Design review of a nanobody against the Lactobacillaceae PpaX protein

Target, PpaX: MKSFIFDVDGTLLSTESMYMKSLQQTLEENGIHKAYEELYAIFGLPSLDALIKFGIENPEEMQRQWQDHYHDFWDEVQLFAGVTDMLADLKATGVQLGIVTSNTPEEFADHADAFGINGYFDDFVFAGQTPKMKPAADPILKSMADLKATPETSIYIGDSVHDMHAAHNAGIKFGMAAWGVRDRDVFNDEAEFIFETPADILKLVD

Starting nanobody, numbered sequentially rather than by an antibody scheme: DVQLQASGGGSVQAGGSLRLSCVASQNLPDTVSMGWYRQVPGSQRERVALILVRFTIYAGSVEGRFTISRDNAKNSIYLQMNNLKPEDSAVYYCRADLYRDYWGQGTQVTVSS

Here is the predicted structure of the unmutated complex.
């Protein structure tokens, strides 16, 4: 592999708790009661699309309220163990590193900025930069175009079925970040690679 | 290591303008996040503005009044601060995210009523 493209939430950063608790609080403030496990089903979707999926009437206003509560739960955000070393080791080999995330630039800056990982990446694709979002191919195709990457030597690494479908719809391989996955069975054995730790990704460097 | 040198602070009356500068000791590519943060005594440092690739992000309290910009030929970022308010008074720090955080020494901005 020559190009390694990463999701952020649930792959590089452990962000589930921050997103789900802030969402639950926002919904409760608006008279909507959802169990945490019910909210988990939208983890990894862009925040606006998640709200539309729940049938929220004014999703842009609710999105702002939700984003305002992220700060209340930032102590819940952690870098996954081994991620920094993996990124540094990949960078040292001269491979291309990209991000494709469902975060807006503002969301990414708010919770990813504190971990010192941005300098490893050659490209960023955020929510809203393409006509269609994951699981559509659009964001991954944009990332490959920006990196001048070829499908045969490119891999997308993520923690959700939406990530895997986006990769396959773009004609590239998918690597499961198993350290961030609750239930591997939902992937139906369709992931080309399963990484038990971030260091396992280095096995794909030529 | 990257060294960051912040300058351009000073005292102005409310409604005035200042331009802050931050010079890096080396060229930093656009994929390196750079920004301005401010701190008043007894409070946490807060993000004022950030530039990442072509995206600029502002705190709500400064949006429409402050503009961050980047000049790679000079290894610099700037913060143009217009229509300044007394609540903008703080020490302003520049930051670069290159494998770890690098911070400038800070420059004092004081806005009088």
């Amino acid at each position: 592999m020559k190009s390694f493209i990463f999701d952020v939430d649930g792959t590089l950063l452990s962000t589930e708790s921050m997103y789900m608790k802030s969402l639950q609080q926002t919904l409760e403030e608006n008279g909507i009661h959802k169990a945490y496990e019910e909210l988990y089903a939208i983890f990894g979707l862009p925040s606006l699309d998640a709200l539309i999926k729940f049938g929220i009437e004014n999703p842009e206003e609710m999105q702002r309220q939700w984003q305002d509560h992220y700060h209340d739960f930032w102590d819940e955000v952690q870098l996954f163990a081994g991620v920094t070393d993996m990124l540094a080791d990949l960078k040292a080999t001269g491979v291309q590193l990209g991000i494709v995330t469902s975060n807006t630039p503002e969301e990414f800056a708010d919770h990813a900025d504190a971990f010192g990982i941005n300098g490893y990446f050659d490209d960023f694709v955020f929510a809203g930069q393409t006509p269609k979002m994951k699981p559509a191919a659009d964001p991954i195709l944009k990332s490959m175009a920006d990196l001048k990457a070829t499908p045969e030597t490119s891999i997308y690494i993520g923690d959700s079925v939406h990530d895997m479908h986006a990769a396959h719809n773009a004609g590239i391989k998918f690597g499961m970040a198993a350290w961030g996955v609750r239930d591997r069975d939902v992937f139906n054995d369709e992931a080309e690679f399963i990484f038990e730790t971030p260091a396992d990704i280095l096995k794909l460097v030529d | 290591d990257v060294q960051l040198q912040a300058s351009g602070g000073g005292s102005v009356q409310a409604g005035g303008s200042l331009r802050l500068s931050c010079v890096a000791s080396q060229n930093l590519p656009d994929t390196v996040s750079m920004g301005w943060y401010r701190q008043v005594p007894g409070s946490q440092r807060e993000r004022v503005a950030l530039i990442l690739v072509r995206f600029t992000i502002y705190a709500g309290s400064v949006e429409g009044r402050f503009t961050i910009s980047r000049d790679n030929a000079k290894n610099s970022i700037y913060l143009q601060m217009n229509n300044l308010k007394p609540e903008d008074s703080a020490v302003y720090y520049c930051r670069a995210d290159l494998y770890r955080d690098y911070w400038g020494q800070g420059t004092q901005v004081t806005v009088s009523s």

All structures and effects described here came from prediction, not measurement, and real binding may differ.

F55M, in the binder's CDR2, was predicted to strongly disfavor binding. The phenylalanine had rested against target P105, F126 and Q129, and with methionine the complex could not be modelled reliably. A flexible chain was probably a poor replacement for a flat ring on this proline and aromatic surface. The starting design remained the baseline.

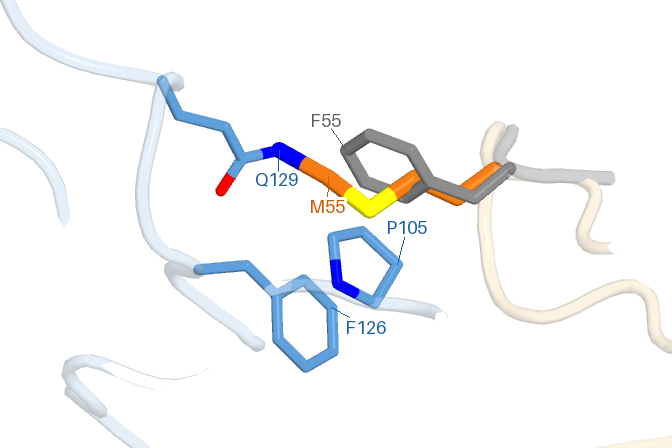
F55M beside target P105, F126 and Q129, with the old side chain gray, the new one orange and target residues blue. The close-ups each come from a single predicted structure, whose polar contacts are dashed; the text goes by what most predictions agree on, which may be fewer bonds.

The V53M+R54E variant was predicted to bind much more tightly than the baseline. In CDR2, V53 had only grazed target F124, whereas the longer methionine packed against it. R54 had lacked a stable partner, and glutamate hydrogen-bonded to target Q129. Binder T31 also gained a backbone hydrogen bond to target N118 and packing on F121. Either substitution could have driven the gain, and both entered the baseline.

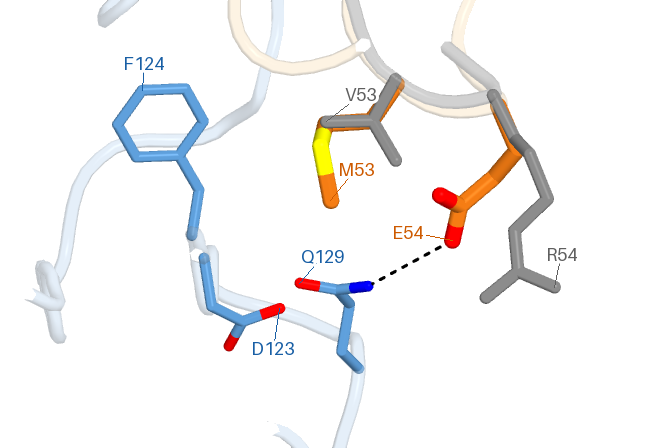
V53M+R54E with target D123, F124 and Q129.

Predicted affinity for F55M+D101S was severely compromised. Methionine kept the contact with target P105 but missed F126 and Q129, and the hydrogen bonds from binder T31 to N118 and binder E54 to Q129 disappeared. Position 101, in CDR3, had no lasting contact either way, so the missing ring was the likelier cause.

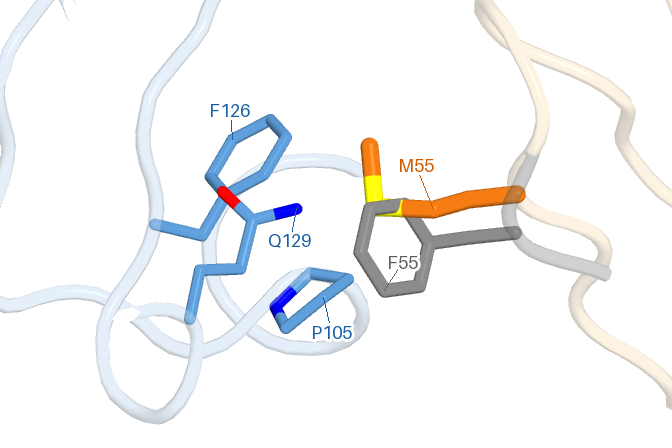
F55M with target P105, F126 and Q129.

F55I+R100L was predicted to weaken binding greatly. Isoleucine reached target P105 and F126 but not Q129, and the same two hydrogen bonds were lost. Neither residue at CDR3 position 100 engaged the target. This suggested that hydrophobicity alone was not enough at binder position 55.

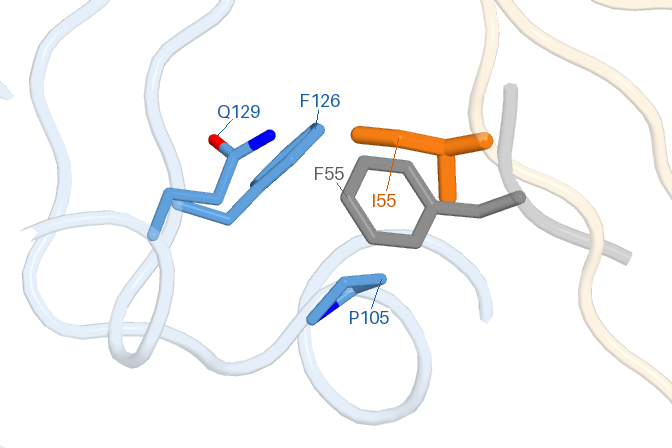
F55I with target P105, F126 and Q129.

Introduced into the baseline, R95W+L98M produced a large loss in computed binding. In CDR3, R95 had formed a salt bridge with target D113 and a hydrogen bond to its backbone, while the uncharged tryptophan only brushed it. M98 made a backbone-to-backbone hydrogen bond with target G119, which leucine had hardly touched. Binder S33 gained a hydrogen bond to target N118, but binder T31 lost its hold on N118 and its packing on F121. The broken charge pair may have outweighed the additions.

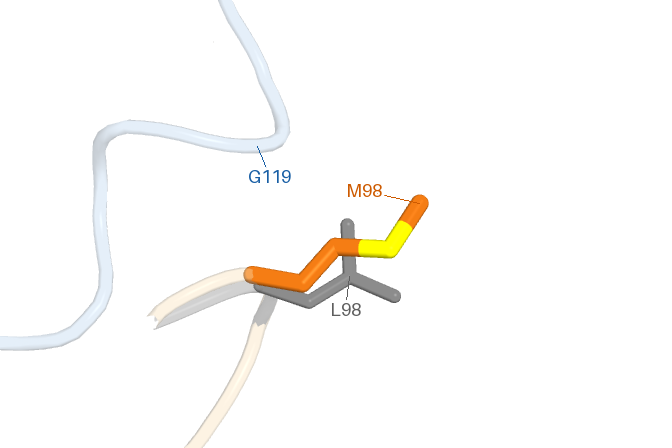
L98M with target G119.

According to the structural model, D97R decreased binding. The CDR3 aspartate had made only glancing contact with target D113, G116, N118 and G119. Arginine packed on D113 and A114 and formed a salt bridge with D113. These apparently favorable contacts did not explain the loss.

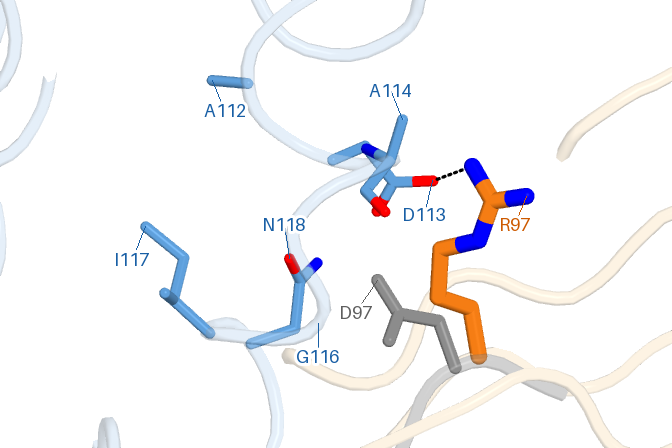
D97R with target D113, A114 and their neighbors.

M53S was predicted to disfavor binding strongly. The small polar serine gave up methionine's packing on target F124, and binder T31 lost its backbone hydrogen bond to target N118. This single substitution supported a role for nonpolar reach at position 53, though it did not establish what E54 contributed.

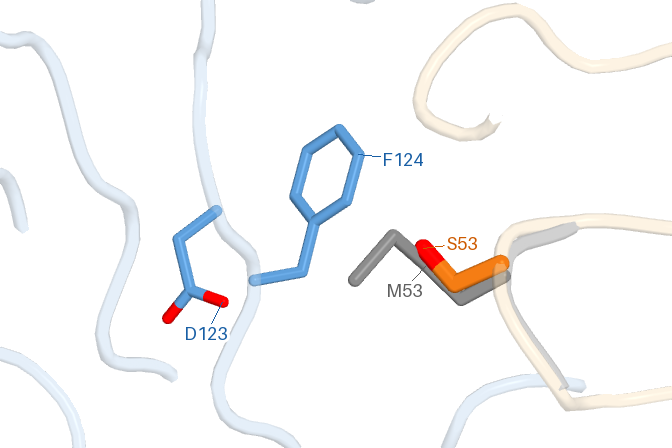
M53S with target D123 and F124.

The D97L variant was expected to bind less tightly than the baseline. Leucine packed on target D113 and G116, where aspartate had scarcely made contact. As with arginine, more contact brought no benefit, perhaps because this site suited a compact polar side chain.

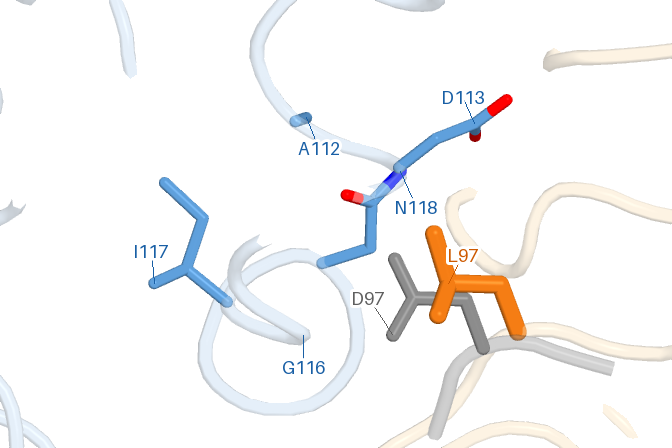
D97L with target D113, G116 and their neighbors.

Modelled affinity for L98I+R100F was reduced. Like leucine, I98 only skimmed the target around G116 to G119, and F100 found no steady partner, just as arginine had not. The contacts offered no clear reason for the decline.

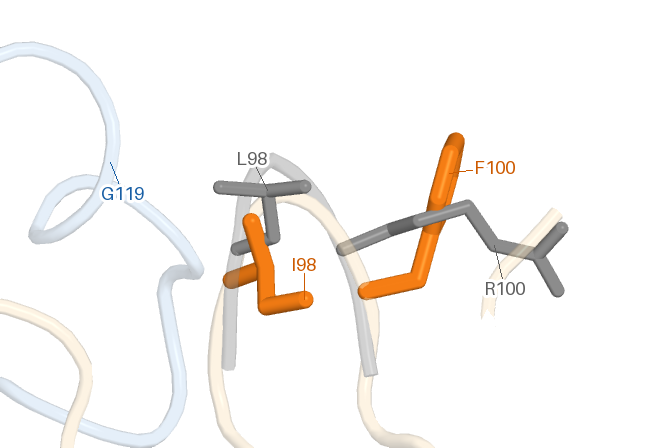
L98I+R100F with target G119.

In the computational screen, E54Q+I57R weakened predicted binding sharply. In CDR2, E54 had hydrogen-bonded to target Q129 and I57 had packed on target E106. The variant yielded no dependable complex, so there was no evidence that arginine could exploit the nearby acidic residues, and neither substitution could be singled out.

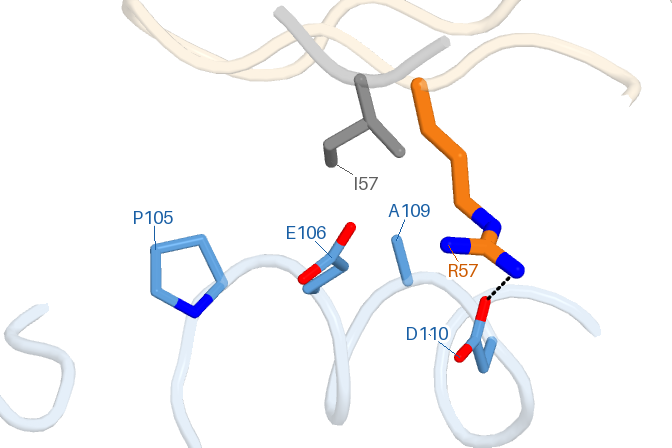
I57R with target P105, E106, A109 and D110.

F55I+Y99S produced a large predicted loss in binding, and its placement on the target was uncertain. It removed two aromatic rings, F55 from target P105, F126 and Q129, and CDR3's Y99 from target G119 and Y120. Losing packing at two separate patches probably left too little to anchor the binder.

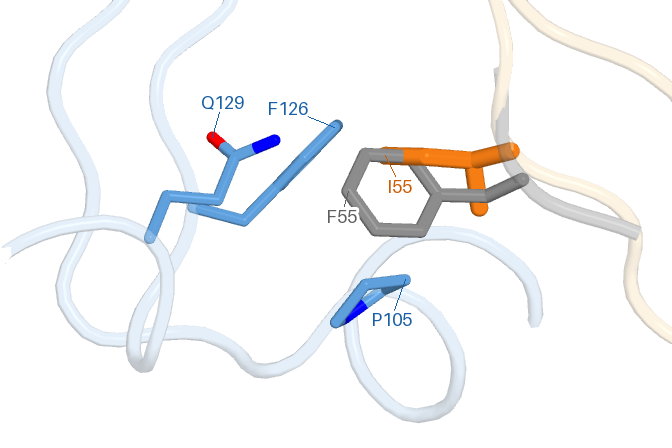
F55I with target P105, F126 and Q129.

The model indicated that R95V+Y99I greatly decreased binding, again without a trustworthy complex. Valine could not replace the salt bridge to target D113, and isoleucine lacked the ring that had lain against target G119 and Y120. Their separate costs were unresolved.

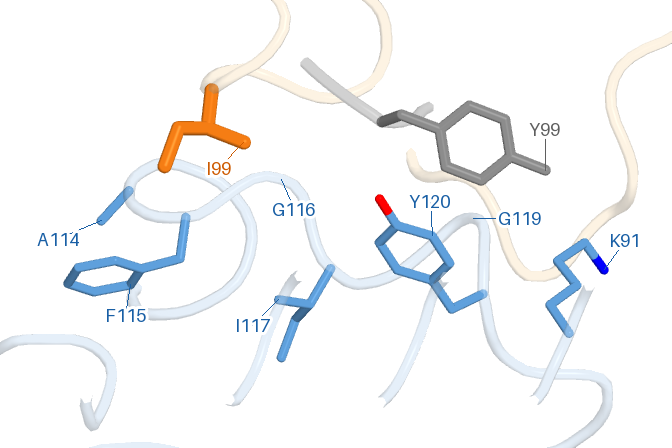
Y99I, overlaid on the baseline's pose, with target K91, G119, Y120 and their neighbors.

Y99F disfavored binding in the prediction. Phenylalanine preserved the packing on target G119 and Y120, although binder T31 lost its packing on target F121. The tyrosine hydroxyl therefore seemed to matter, but no specific contact accounted for its value.

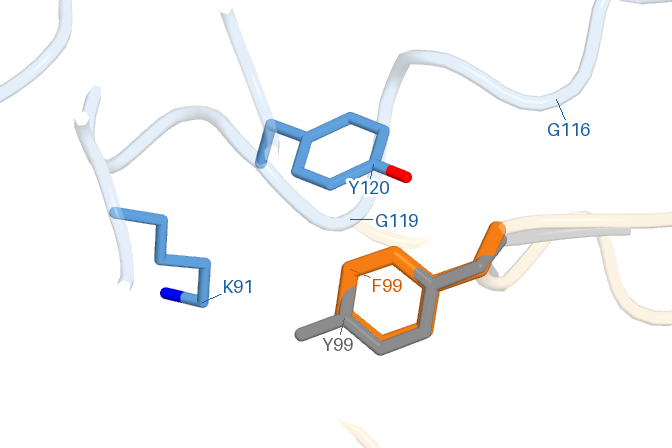
Y99F with target K91, G116, G119 and Y120.

The L50I+L98I variant was predicted to bind far less tightly than the baseline. CDR2 position 50 touched target A109 and D113 only lightly with either residue, and position 98 lost its faint contacts. The hydrogen bonds from binder T31 to target N118 and binder E54 to target Q129 also vanished. Branching closer to the backbone may have shifted the loops.

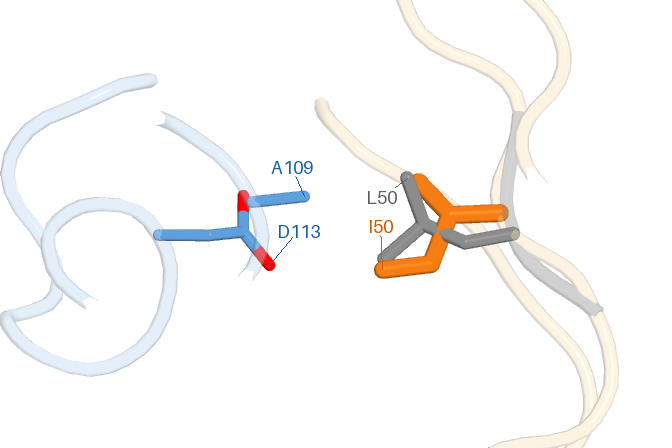
L50I with target A109 and D113.

Expected affinity for T31F+F55S fell steeply, and no reliable binding arrangement emerged. In CDR1, T31 had hydrogen-bonded to target N118 and the F121 backbone while packing on F121, D122 and F124. Phenylalanine may have crowded that site, but serine also removed the ring at position 55, so the cause was ambiguous.

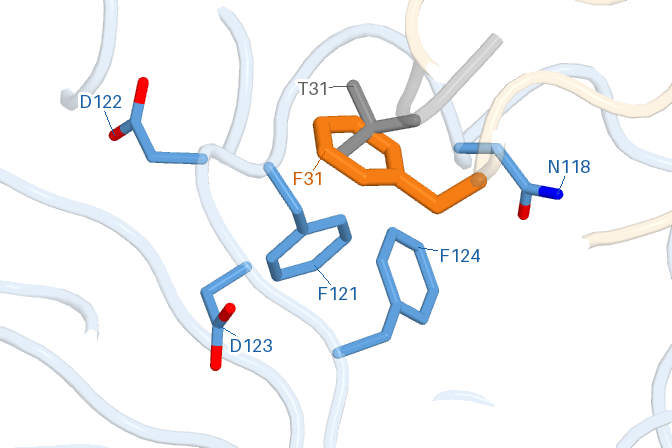
T31F with target N118 and F121 through F124.

L52I was predicted to strengthen binding. This CDR2 leucine had packed on target F108, F124 and F126. Isoleucine kept only F108 and F124, but binder T31 gained a hydrogen bond to the target N118 backbone. The altered shape may have let neighboring CDR1 settle more favorably. L52I joined the baseline.

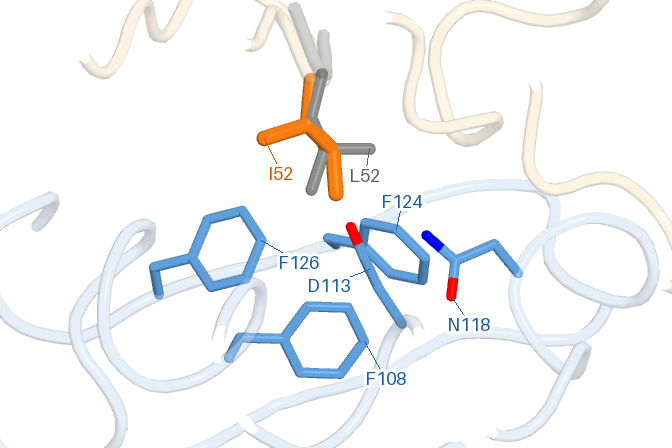
L52I with target F108, F124, F126, D113 and N118.

Added to that baseline, S33Y+D97N produced a gain in predicted binding. In CDR1, S33 had hydrogen-bonded to target D113. Tyrosine instead hydrogen-bonded to the backbones of target P105 and A109 and packed on F108, A109, D113 and N118. D97 had placed a negative charge near target D113, whereas the neutral, similarly sized asparagine packed on it and hydrogen-bonded to its backbone.

Binder R47 also gained a salt bridge with target E106, and binder I52 traded target F108 for F126. Binder T31 lost its newest hydrogen bond and its packing on target F121. Fuller packing and relief of repulsion were both plausible causes, and both substitutions were kept.

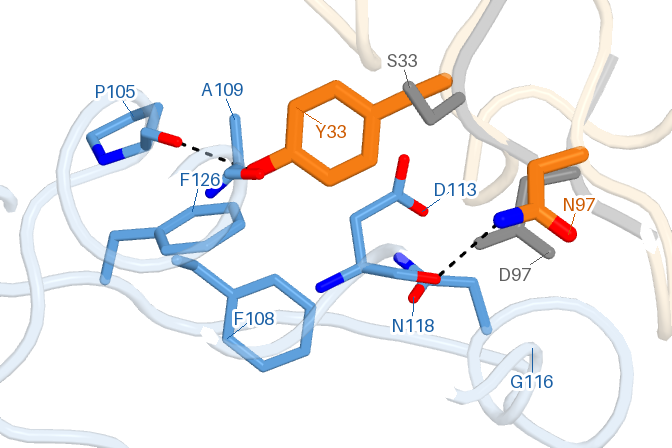
S33Y+D97N with target P105, F108, A109, D113 and N118.

The best design overall was V53M+R54E+L52I+S33Y+D97N, with a confidently modelled interface and far better predicted binding than the start.

Its sequence: DVQLQASGGGSVQAGGSLRLSCVASQNLPDTVYMGWYRQVPGSQRERVALIIMEFTIYAGSVEGRFTISRDNAKNSIYLQMNNLKPEDSAVYYCRANLYRDYWGQGTQVTVSS

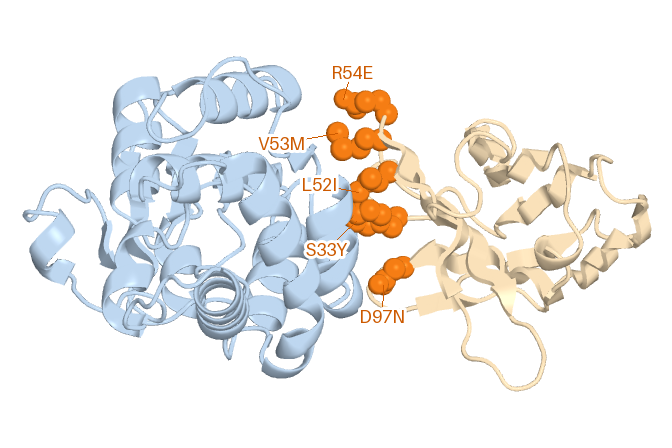
The final complex, with the target pale blue, the binder pale orange and side chains that differ from the start as orange spheres.

For this target, the predictions favored covering the nonpolar surface with well-matched shapes: binder F55 on target P105 and F126, M53 on target F124, isoleucine at 52, and tyrosines at 33 and 99 against target F108 and Y120, respectively. Around the acidic target residues E106, D110 and D113, the preferred design had arginines at binder positions 47 and 95 and a compact, neutral asparagine at 97. It also kept binder T31 hydrogen-bonded to target N118 and F121, E54 to target Q129, and I57 packed on target P105 and E106. Evidence for positions 31, 33, 54, 57, 95 and 97 in these roles came from contacts and paired substitutions, and R47 was never varied.

The predictions argued against removing the ring at binder position 55, shrinking 53 to serine, dropping the hydroxyl at 99, or placing arginine or leucine at 97. Variants that replaced R95 or changed the peripheral positions 98, 100 and 101 also fared worse, though always with a second substitution present.